# An antibody Fv against a Caldilineaceae monooxygenase

A helical arginine, flanked by leucines and close to a proline-rich stretch, marks the site where this antibody Fv meets its target, the antibiotic biosynthesis monooxygenase of Caldilineaceae. All structures and effects on binding described here come from computed models of the complex, not from measurements.

Target sequence, possibly a single domain: MYASIRKGAVNSESNIAEVVRAIETGAFPILRGIAGFESAYIVRGDNDTFVAISIFADRAAAEASNQLILDWLRQNLGPMLAGPPEVMVGQVMLQA

Starting design: VH: EVQLVQSGAEVKKPGESLKISCKASGYNSDLKLVGWVRQMPGKGLEWMGIILVPPSHARYSPSFQGQVTISADKSISTAYLQWSSLKASDTAMYYCARLDDSISTFAYWGQGTLVTVSS VL: DIQMTQSPSSLSASVGDRVTITCQASQDEFDLYNWYQQKPGKAPKLLIYDADKLQTGVPSRFSGSGSGTDFTLTISSLQPEDIATYYCQQVDFTGDATFGQGTKVEIK

Folding the sequences together gives this model.
Amino acid sequence: MYASIRKGAVNSESNIAEVVRAIETGAFPILRGIAGFESAYIVRGDNDTFVAISIFADRAAAEASNQLILDWLRQNLGPMLAGPPEVMVGQVMLQA
Amino acid sequence: EVQLVQSGAEVKKPGESLKISCKASGYNSDLKLVGWVRQMPGKGLEWMGIILVPPSHARYSPSFQGQVTISADKSISTAYLQWSSLKASDTAMYYCARLDDSISTFAYWGQGTLVTVSS
Amino acid sequence: DIQMTQSPSSLSASVGDRVTITCQASQDEFDLYNWYQQKPGKAPKLLIYDADKLQTGVPSRFSGSGSGTDFTLTISSLQPEDIATYYCQQVDFTGDATFGQGTKVEIK
Repeated sequence: MYASIRKGAVNSESNIAEVVRAIETGAFPILRGIAGFESAYIVRGDNDTFVAISIFADRAAAEASNQLILDWLRQNLGPMLAGPPEVMVGQVMLQA
Repeated sequence: EVQLVQSGAEVKKPGESLKISCKASGYNSDLKLVGWVRQMPGKGLEWMGIILVPPSHARYSPSFQGQVTISADKSISTAYLQWSSLKASDTAMYYCARLDDSISTFAYWGQGTLVTVSS
Repeated sequence: DIQMTQSPSSLSASVGDRVTITCQASQDEFDLYNWYQQKPGKAPKLLIYDADKLQTGVPSRFSGSGSGTDFTLTISSLQPEDIATYYCQQVDFTGDATFGQGTKVEIK
């Protein structure tokens, strides 16, 4: 399994709850449409930061999801964000 | 295909208020992300700001912050650019532009609204 | 300096000439770089998006190239209908944009 991890921040004029709701209704359906999709999580951090984690069967699916989701974020949430997210793809080494 | 139709030309005096409009119509006519562009007579294009709809969140270029208000009415697919007190230096052509989702770029443009502010 | 620097500010060329317009910008992995054409009295028209992608309906004599800080619009064979002002544009991830100063293209 491979994870795509995106760390972002909501800007000071925007509401993180609205961002999370938009991800659920707009971005999650995109993820579910990718062959090999396993699961997704949105984690709220301190200071209006968030981490989006998506799990896929293989690396190619995880990398393809990055392009699709970054485009979606730019188009649908860009003005509410503090900037572009940090992006990482990695192999899932352990699961409990 | 989305089409953007802007309100008609305006002739105003300094100190007057003004609200101009940009209506999206046609197939897939949601506003989504709309930008406003100023072009002063004989000058280049200047990006003023954008509005994301929903939730009607506006962002402004630094030089336009506090100078104009960008707003929208989602129910009629219309974005607005508004001045509370016009100056002669606001004389310009104003364009709206809407994002094309498939290419993440402002591909749809209104015809422009000429605003003339003279004493 | 965060502005886009476009050159030349104007040029004059003959029909059939190859025309090159350049734009220098700050580098950012997530920024988009576009080219627009504006004819007198008309709204801008998108020619090239994301540095090198040709917009639907734009003649193939137009092309874009570049990466990093340097971007180029090329007209491989200038036509009379290409008389216009050309603008580069940088768009950041949040949707904020900046235009170059413009290049006025004329026929000799």

Binder residues are labelled heavy or light and numbered sequentially along each chain; unlabelled residues belong to the target. Each candidate is built on, and compared with, the reference, meaning the best design so far.

1. Problem: In CDR-L3, light Val91 grazes Arg74, and light Thr94 brushes Gly78, Pro79 and the Leu81–Gly83 loop. What does light Val91Glu/Thr94Phe do? Solution: It is predicted to be strongly deleterious and is dropped. No reliable pose emerges, so contacts cannot say whether the added charge or the added bulk is responsible.

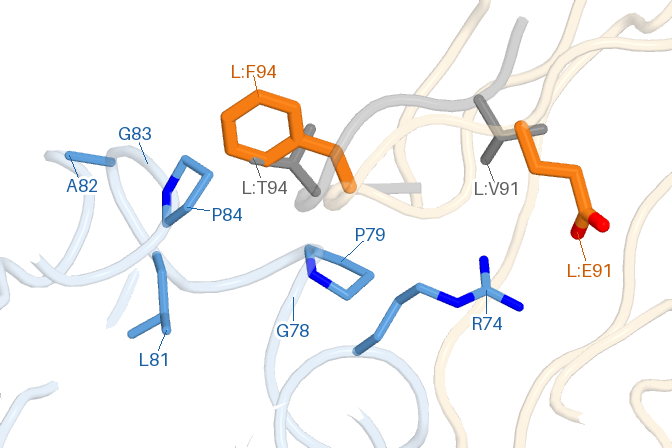
Light Val91Glu/Thr94Phe near Arg74, Pro79 and Gly83, with old side chains gray, new ones orange and target residues blue. The close-ups each come from a single predicted structure, whose polar contacts are dashed; the text goes by what most predictions agree on, which may be fewer bonds.

2. Problem: Heavy Pro55 (CDR-H2) rests on Met80, and heavy Ser104 (CDR-H3) hydrogen-bonds to Gln75. How does heavy Pro55Phe/Ser104Asn fare? Solution: The modelled interface improves, making this the reference. The phenyl ring covers Glu18 and Leu77 as well as Met80, while the longer amide bonds to both Asp71 and Gln75 and touches Arg74. Heavy Leu52 also gains Leu77. Either replacement could help by reaching more of the helical surface.

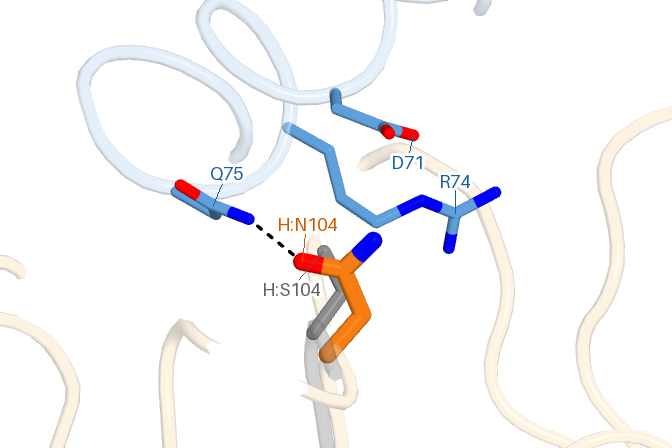
Heavy Ser104Asn beside Asp71, Arg74 and Gln75.

3. Problem: Heavy Leu52 (CDR-H2) lies against Asn76, Leu77, Pro79 and Met80. Light Phe30 (CDR-L1) contacts Leu70 and Pro84, its backbone bonding to Arg74. What follows from heavy Leu52Asn/light Phe30Asn? Solution: Predicted binding diminishes sharply, and the reference stands. Heavy Asn52 bonds to the Asn76 backbone but leaves Leu77 and Met80, light Asn30 holds no stable contact, and heavy Lys32 loses its bond to Asn76. Small amides probably cover these nonpolar patches poorly.

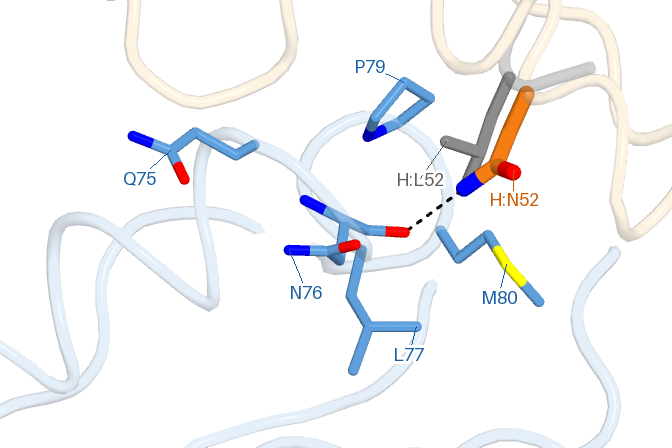
Heavy Leu52Asn among Asn76, Leu77, Pro79 and Met80.

4. Problem: Heavy Leu33 (CDR-H1) touches Gln75 and Pro79, while light Phe93 (CDR-L3) nestles among Leu70, Leu73, Arg74, Pro84 and Pro85. What about heavy Leu33Phe/light Phe93Arg? Solution: The pair is predicted to be highly deleterious and is set aside. Without a trustworthy pose the cause is uncertain, though a positive charge seems ill suited to a largely nonpolar pocket bordered by arginine.

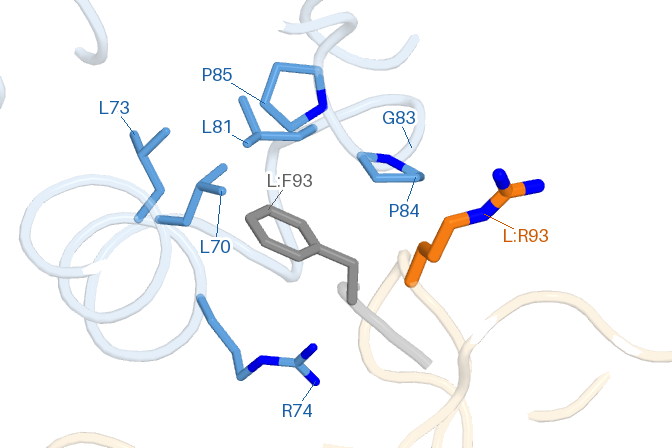
Light Phe93Arg, laid onto the earlier pose, near Leu70, Leu73, Arg74 and Pro84.

5. Problem: Heavy Leu33 and heavy Ile50 (CDR-H2) both meet Pro79, the leucine also touching Gln75. What is the effect of heavy Leu33Ser/Ile50Tyr? Solution: The modelled interface deteriorates badly, leaving the reference unchanged. The candidate cannot be placed confidently; shrinking one neighbour of the proline and enlarging the other may spoil the fit.

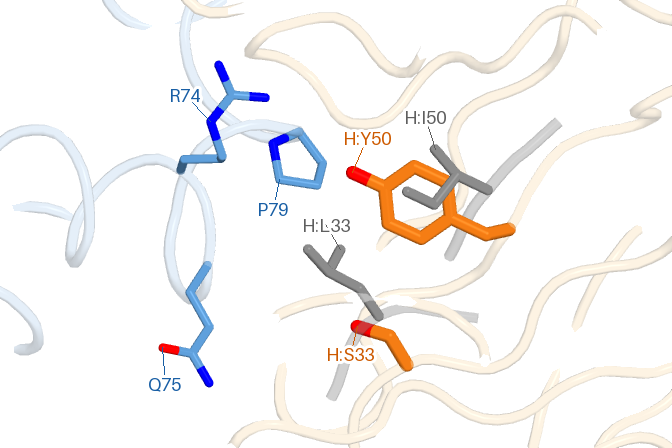
Heavy Leu33Ser/Ile50Tyr near Arg74, Gln75 and Pro79.

6. Problem: Heavy Asn104 bonds to Asp71 and Gln75, and light Phe93 occupies its leucine–proline pocket. How does heavy Asn104Lys/light Phe93Leu compare? Solution: It is predicted to diminish binding and is not kept. The lysine makes a salt bridge with Asp71 but no hydrogen bond to Gln75, which heavy Asp101 also releases. Light Leu93 misses Leu73 and Pro85. The new ion pair apparently cannot offset these losses.

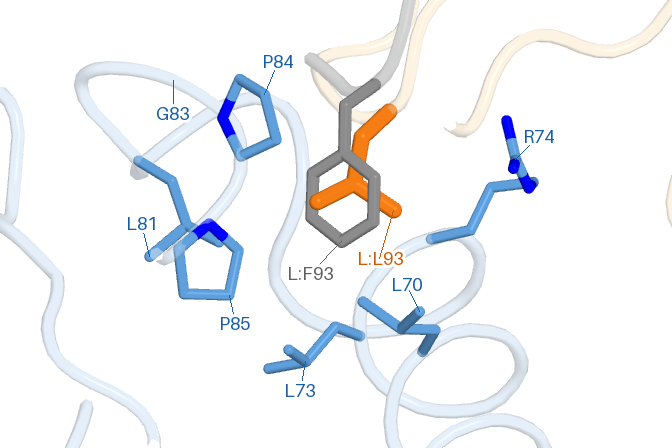
Light Phe93Leu among Leu70, Leu73, Arg74, Pro84 and Pro85.

7. Problem: Heavy Leu52 covers Asn76, Leu77, Pro79 and Met80, and heavy Asp101 (CDR-H3) bonds through its backbone to Gln75. What comes of heavy Leu52Phe/Asp101Tyr? Solution: A large loss of binding is predicted, so the reference stays. The binder shifts: heavy Phe52 lands on Ala82, Gly83 and Glu86, heavy Tyr101 lies between Arg74 and Pro84, and heavy Leu33 leaves Gln75 and Pro79. The original arrangement may lack room for the added rings.

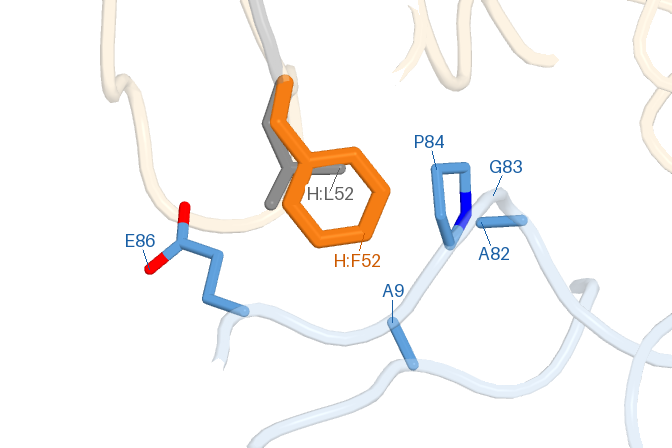
Heavy Leu52Phe near Ala82, Gly83 and Glu86, with the old binder laid onto the new pose.

8. Problem: With heavy Leu52 on that same patch and heavy Asn104 bonded to Asp71 and Gln75, what does heavy Leu52Phe/Asn104Leu give? Solution: The modelled interface deteriorates severely, and the candidate is discarded. This time the ring stays on its patch, though without Leu77. Heavy Leu104 touches only Arg74, and heavy Leu33 and heavy Leu99 lose Gln75. Leucine's inability to hydrogen-bond through its side chain plausibly contributes.

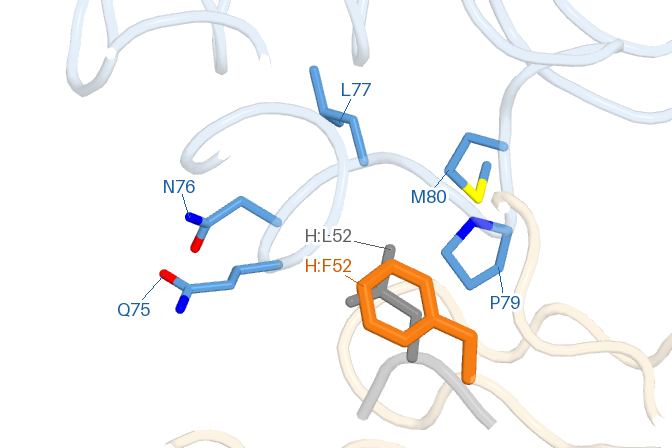
Heavy Leu52Phe beside Asn76, Leu77, Pro79 and Met80.

9. Problem: Heavy Phe55 spans Glu18, Leu77 and Met80. Heavy His57 (CDR-H2) touches Glu13, Pro79 and Met80, and bonds to the Pro79 backbone. How does heavy Phe55Val/His57Trp perform? Solution: The prediction is deleterious, and neither replacement is kept. Tryptophan preserves the bond and reaches Asn11, Ser12 and Asn15, but valine retains only Glu18. Lost packing on Leu77 and Met80 may outweigh the extra reach.

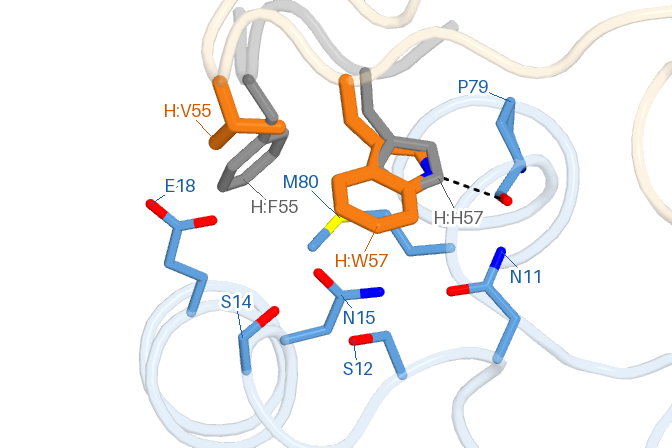
Heavy Phe55Val/His57Trp near Asn11, Asn15, Glu18, Pro79 and Met80.

10. Problem: Heavy His57 sits between Glu13 and Pro79–Met80, whereas light Asp96 (CDR-L3) has no lasting target contact. What does heavy His57Lys/light Asp96Arg do? Solution: It is predicted to boost binding and becomes the reference. The lysine bonds to the Glu13 backbone and keeps Met80, giving up Pro79; light Arg96 makes no stable contact. Added positive charge might suit the nearby acidic residues, but the contacts do not settle the cause.

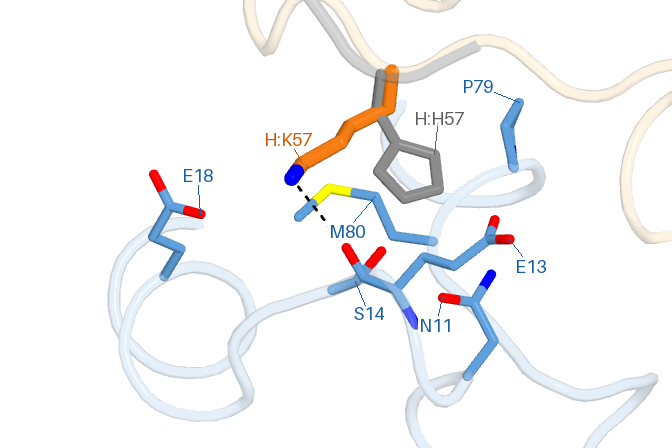
Heavy His57Lys near Glu13, Glu18, Pro79 and Met80.

11. Problem: Heavy Thr105 (CDR-H3) has no persistent contact, and light Phe30 rests on Leu70 and Pro84. What results from heavy Thr105Ser/light Phe30Met? Solution: The pair is predicted to be neutral, so the reference holds. Methionine keeps the backbone bond to Arg74 and the Pro84 contact, trading Leu70 for Val87. Heavy Ser105 remains uninvolved, and heavy Asn104 slips off Arg74. One nonpolar side chain seems able to substitute for the other.

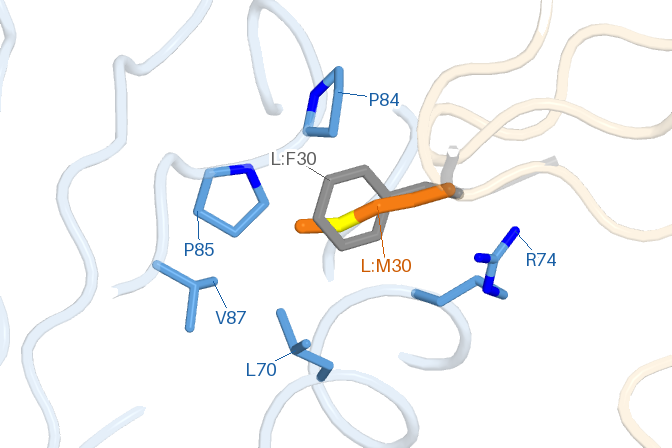
Light Phe30Met near Leu70, Arg74, Pro84 and Val87.

12. Problem: Heavy Phe55 covers Glu18, Leu77 and Met80, and the pocket around light Phe93 now includes Leu81. What about heavy Phe55His/light Phe93Ala? Solution: Binding is predicted to diminish greatly, and the candidate is dropped. Histidine keeps only Met80, alanine scarcely reaches the pocket walls, and light Phe30 loses Pro84. Reduced nonpolar burial in both chains is the likely cost.

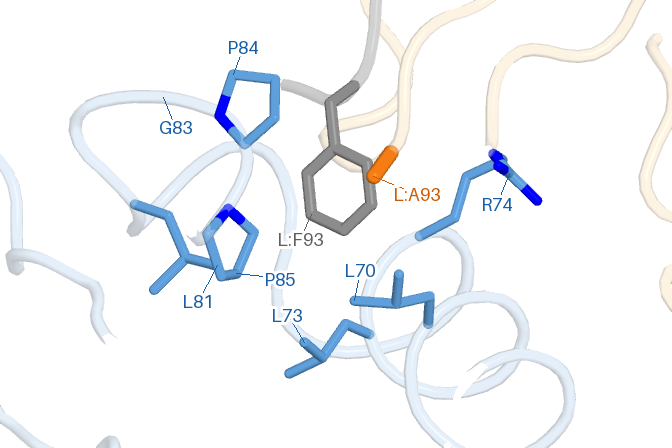
Light Phe93Ala among Leu70, Leu73, Arg74, Leu81 and Pro84.

13. Problem: Heavy Lys57 bonds to the Glu13 backbone, and heavy Asn104 to Asp71 and Gln75. What happens when heavy Lys57His/Asn104Ser restores the starting residues? Solution: The modelled interface is about as good, and the reference is retained. Histidine bonds to Ser14 and the Pro79 backbone, while serine bonds only to Gln75. Their effects may cancel, or the earlier gains may owe more to heavy Phe55 and light Arg96.

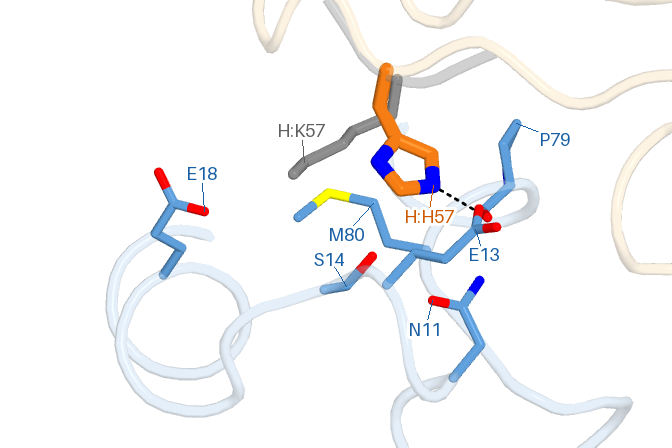
Heavy Lys57His near Glu13, Ser14, Pro79 and Met80.

14. Problem: Heavy Leu33 meets Gln75 and Pro79, and light Phe93 sits in its pocket. How does heavy Leu33Tyr/light Phe93Tyr fare? Solution: It is predicted to be strongly deleterious and goes no further. No dependable pose is found. Crowding at Pro79 or a buried hydroxyl could be responsible, but the two cannot be separated.

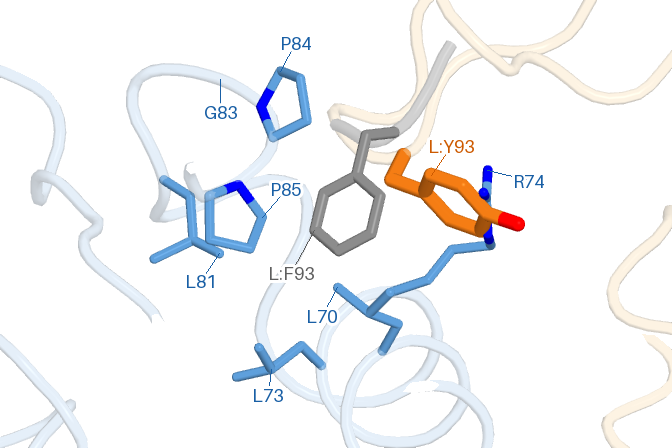
Light Phe93Tyr, laid onto the earlier pose, near Leu70, Leu73, Leu81 and Pro84.

15. Problem: In CDR-L1, light Asp28 has no stable contact, while light Phe30 touches Leu70 and Pro84 and bonds to Arg74. What does light Asp28Gly/Phe30Met bring? Solution: The pair is predicted to be beneficial and becomes the reference. Methionine reproduces the ring's contacts, and glycine adds none, so contacts do not explain the gain. Since the methionine was in a neutral pair earlier, glycine may help by relaxing the loop or removing a charge.

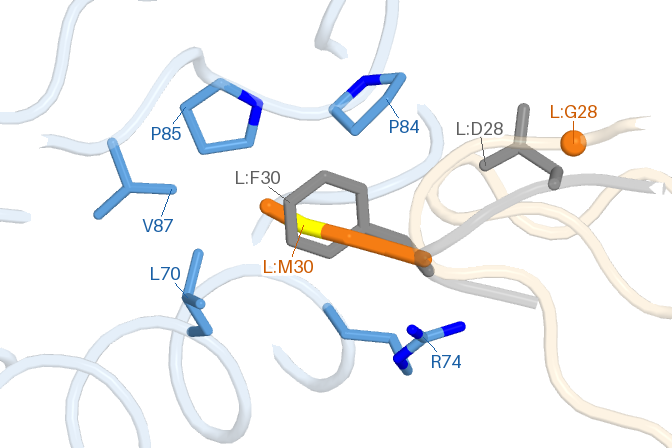
Light Asp28Gly/Phe30Met near Leu70, Arg74 and Pro84.

16. Problem: Heavy Leu99 (CDR-H3) leans on Gln75, and light Met30 on Leu70 and Pro84. What is the effect of heavy Leu99Asp/light Met30Phe? Solution: The modelled interface deteriorates, and the reference stands. The ring keeps the methionine's contacts and adds Val87, but the aspartate only skims Gln75, and heavy Asp101 stops packing against it. Looser enclosure of that glutamine is the likelier cause.

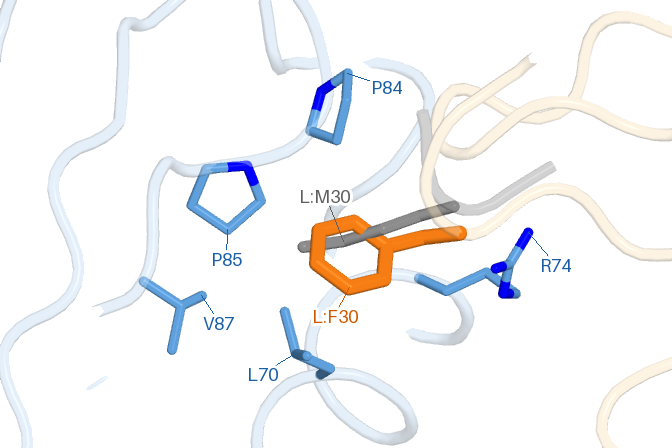
Light Met30Phe near Leu70, Arg74, Pro84 and Val87.

Candidate 15 is the best overall, with a confidently modelled interface and predicted binding far better than the start. It carries heavy Pro55Phe/His57Lys/Ser104Asn and light Asp28Gly/Phe30Met/Asp96Arg.

Final design: VH: EVQLVQSGAEVKKPGESLKISCKASGYNSDLKLVGWVRQMPGKGLEWMGIILVPFSKARYSPSFQGQVTISADKSISTAYLQWSSLKASDTAMYYCARLDDSINTFAYWGQGTLVTVSS VL: DIQMTQSPSSLSASVGDRVTITCQASQGEMDLYNWYQQKPGKAPKLLIYDADKLQTGVPSRFSGSGSGTDFTLTISSLQPEDIATYYCQQVDFTGRATFGQGTKVEIK

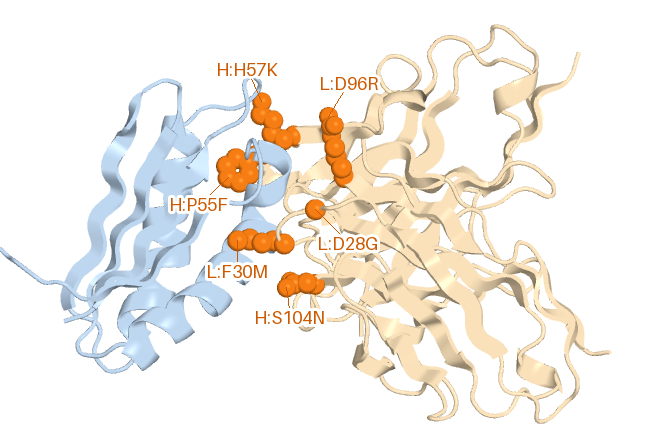
The final complex, with the target pale blue, the binder pale orange and side chains that differ from the start as orange spheres.

Because replacements came in pairs, preferences at single positions are inferences. The predictions favor covering two nonpolar patches. One, around Leu70, Leu73, Pro84 and Pro85, takes light Phe93, with methionine or phenylalanine at light 30. The other, around Leu77, Pro79 and Met80, takes heavy Leu33, Leu52 and Phe55.

Between them, Arg74 bonds to the backbone at light 30 and 92, while Gln75 suits packing from heavy Leu99, a backbone bond from heavy 101 and a small polar side chain, asparagine or serine, at heavy 104. Lysine or histidine serves at heavy 57. Light Gly28 and Arg96 accompany predicted gains without steady target contact.

The predictions discourage shrinking or adding polarity to the residues covering either patch, putting aromatic rings at heavy 33 or 52, and giving up the hydrogen bonds to Gln75.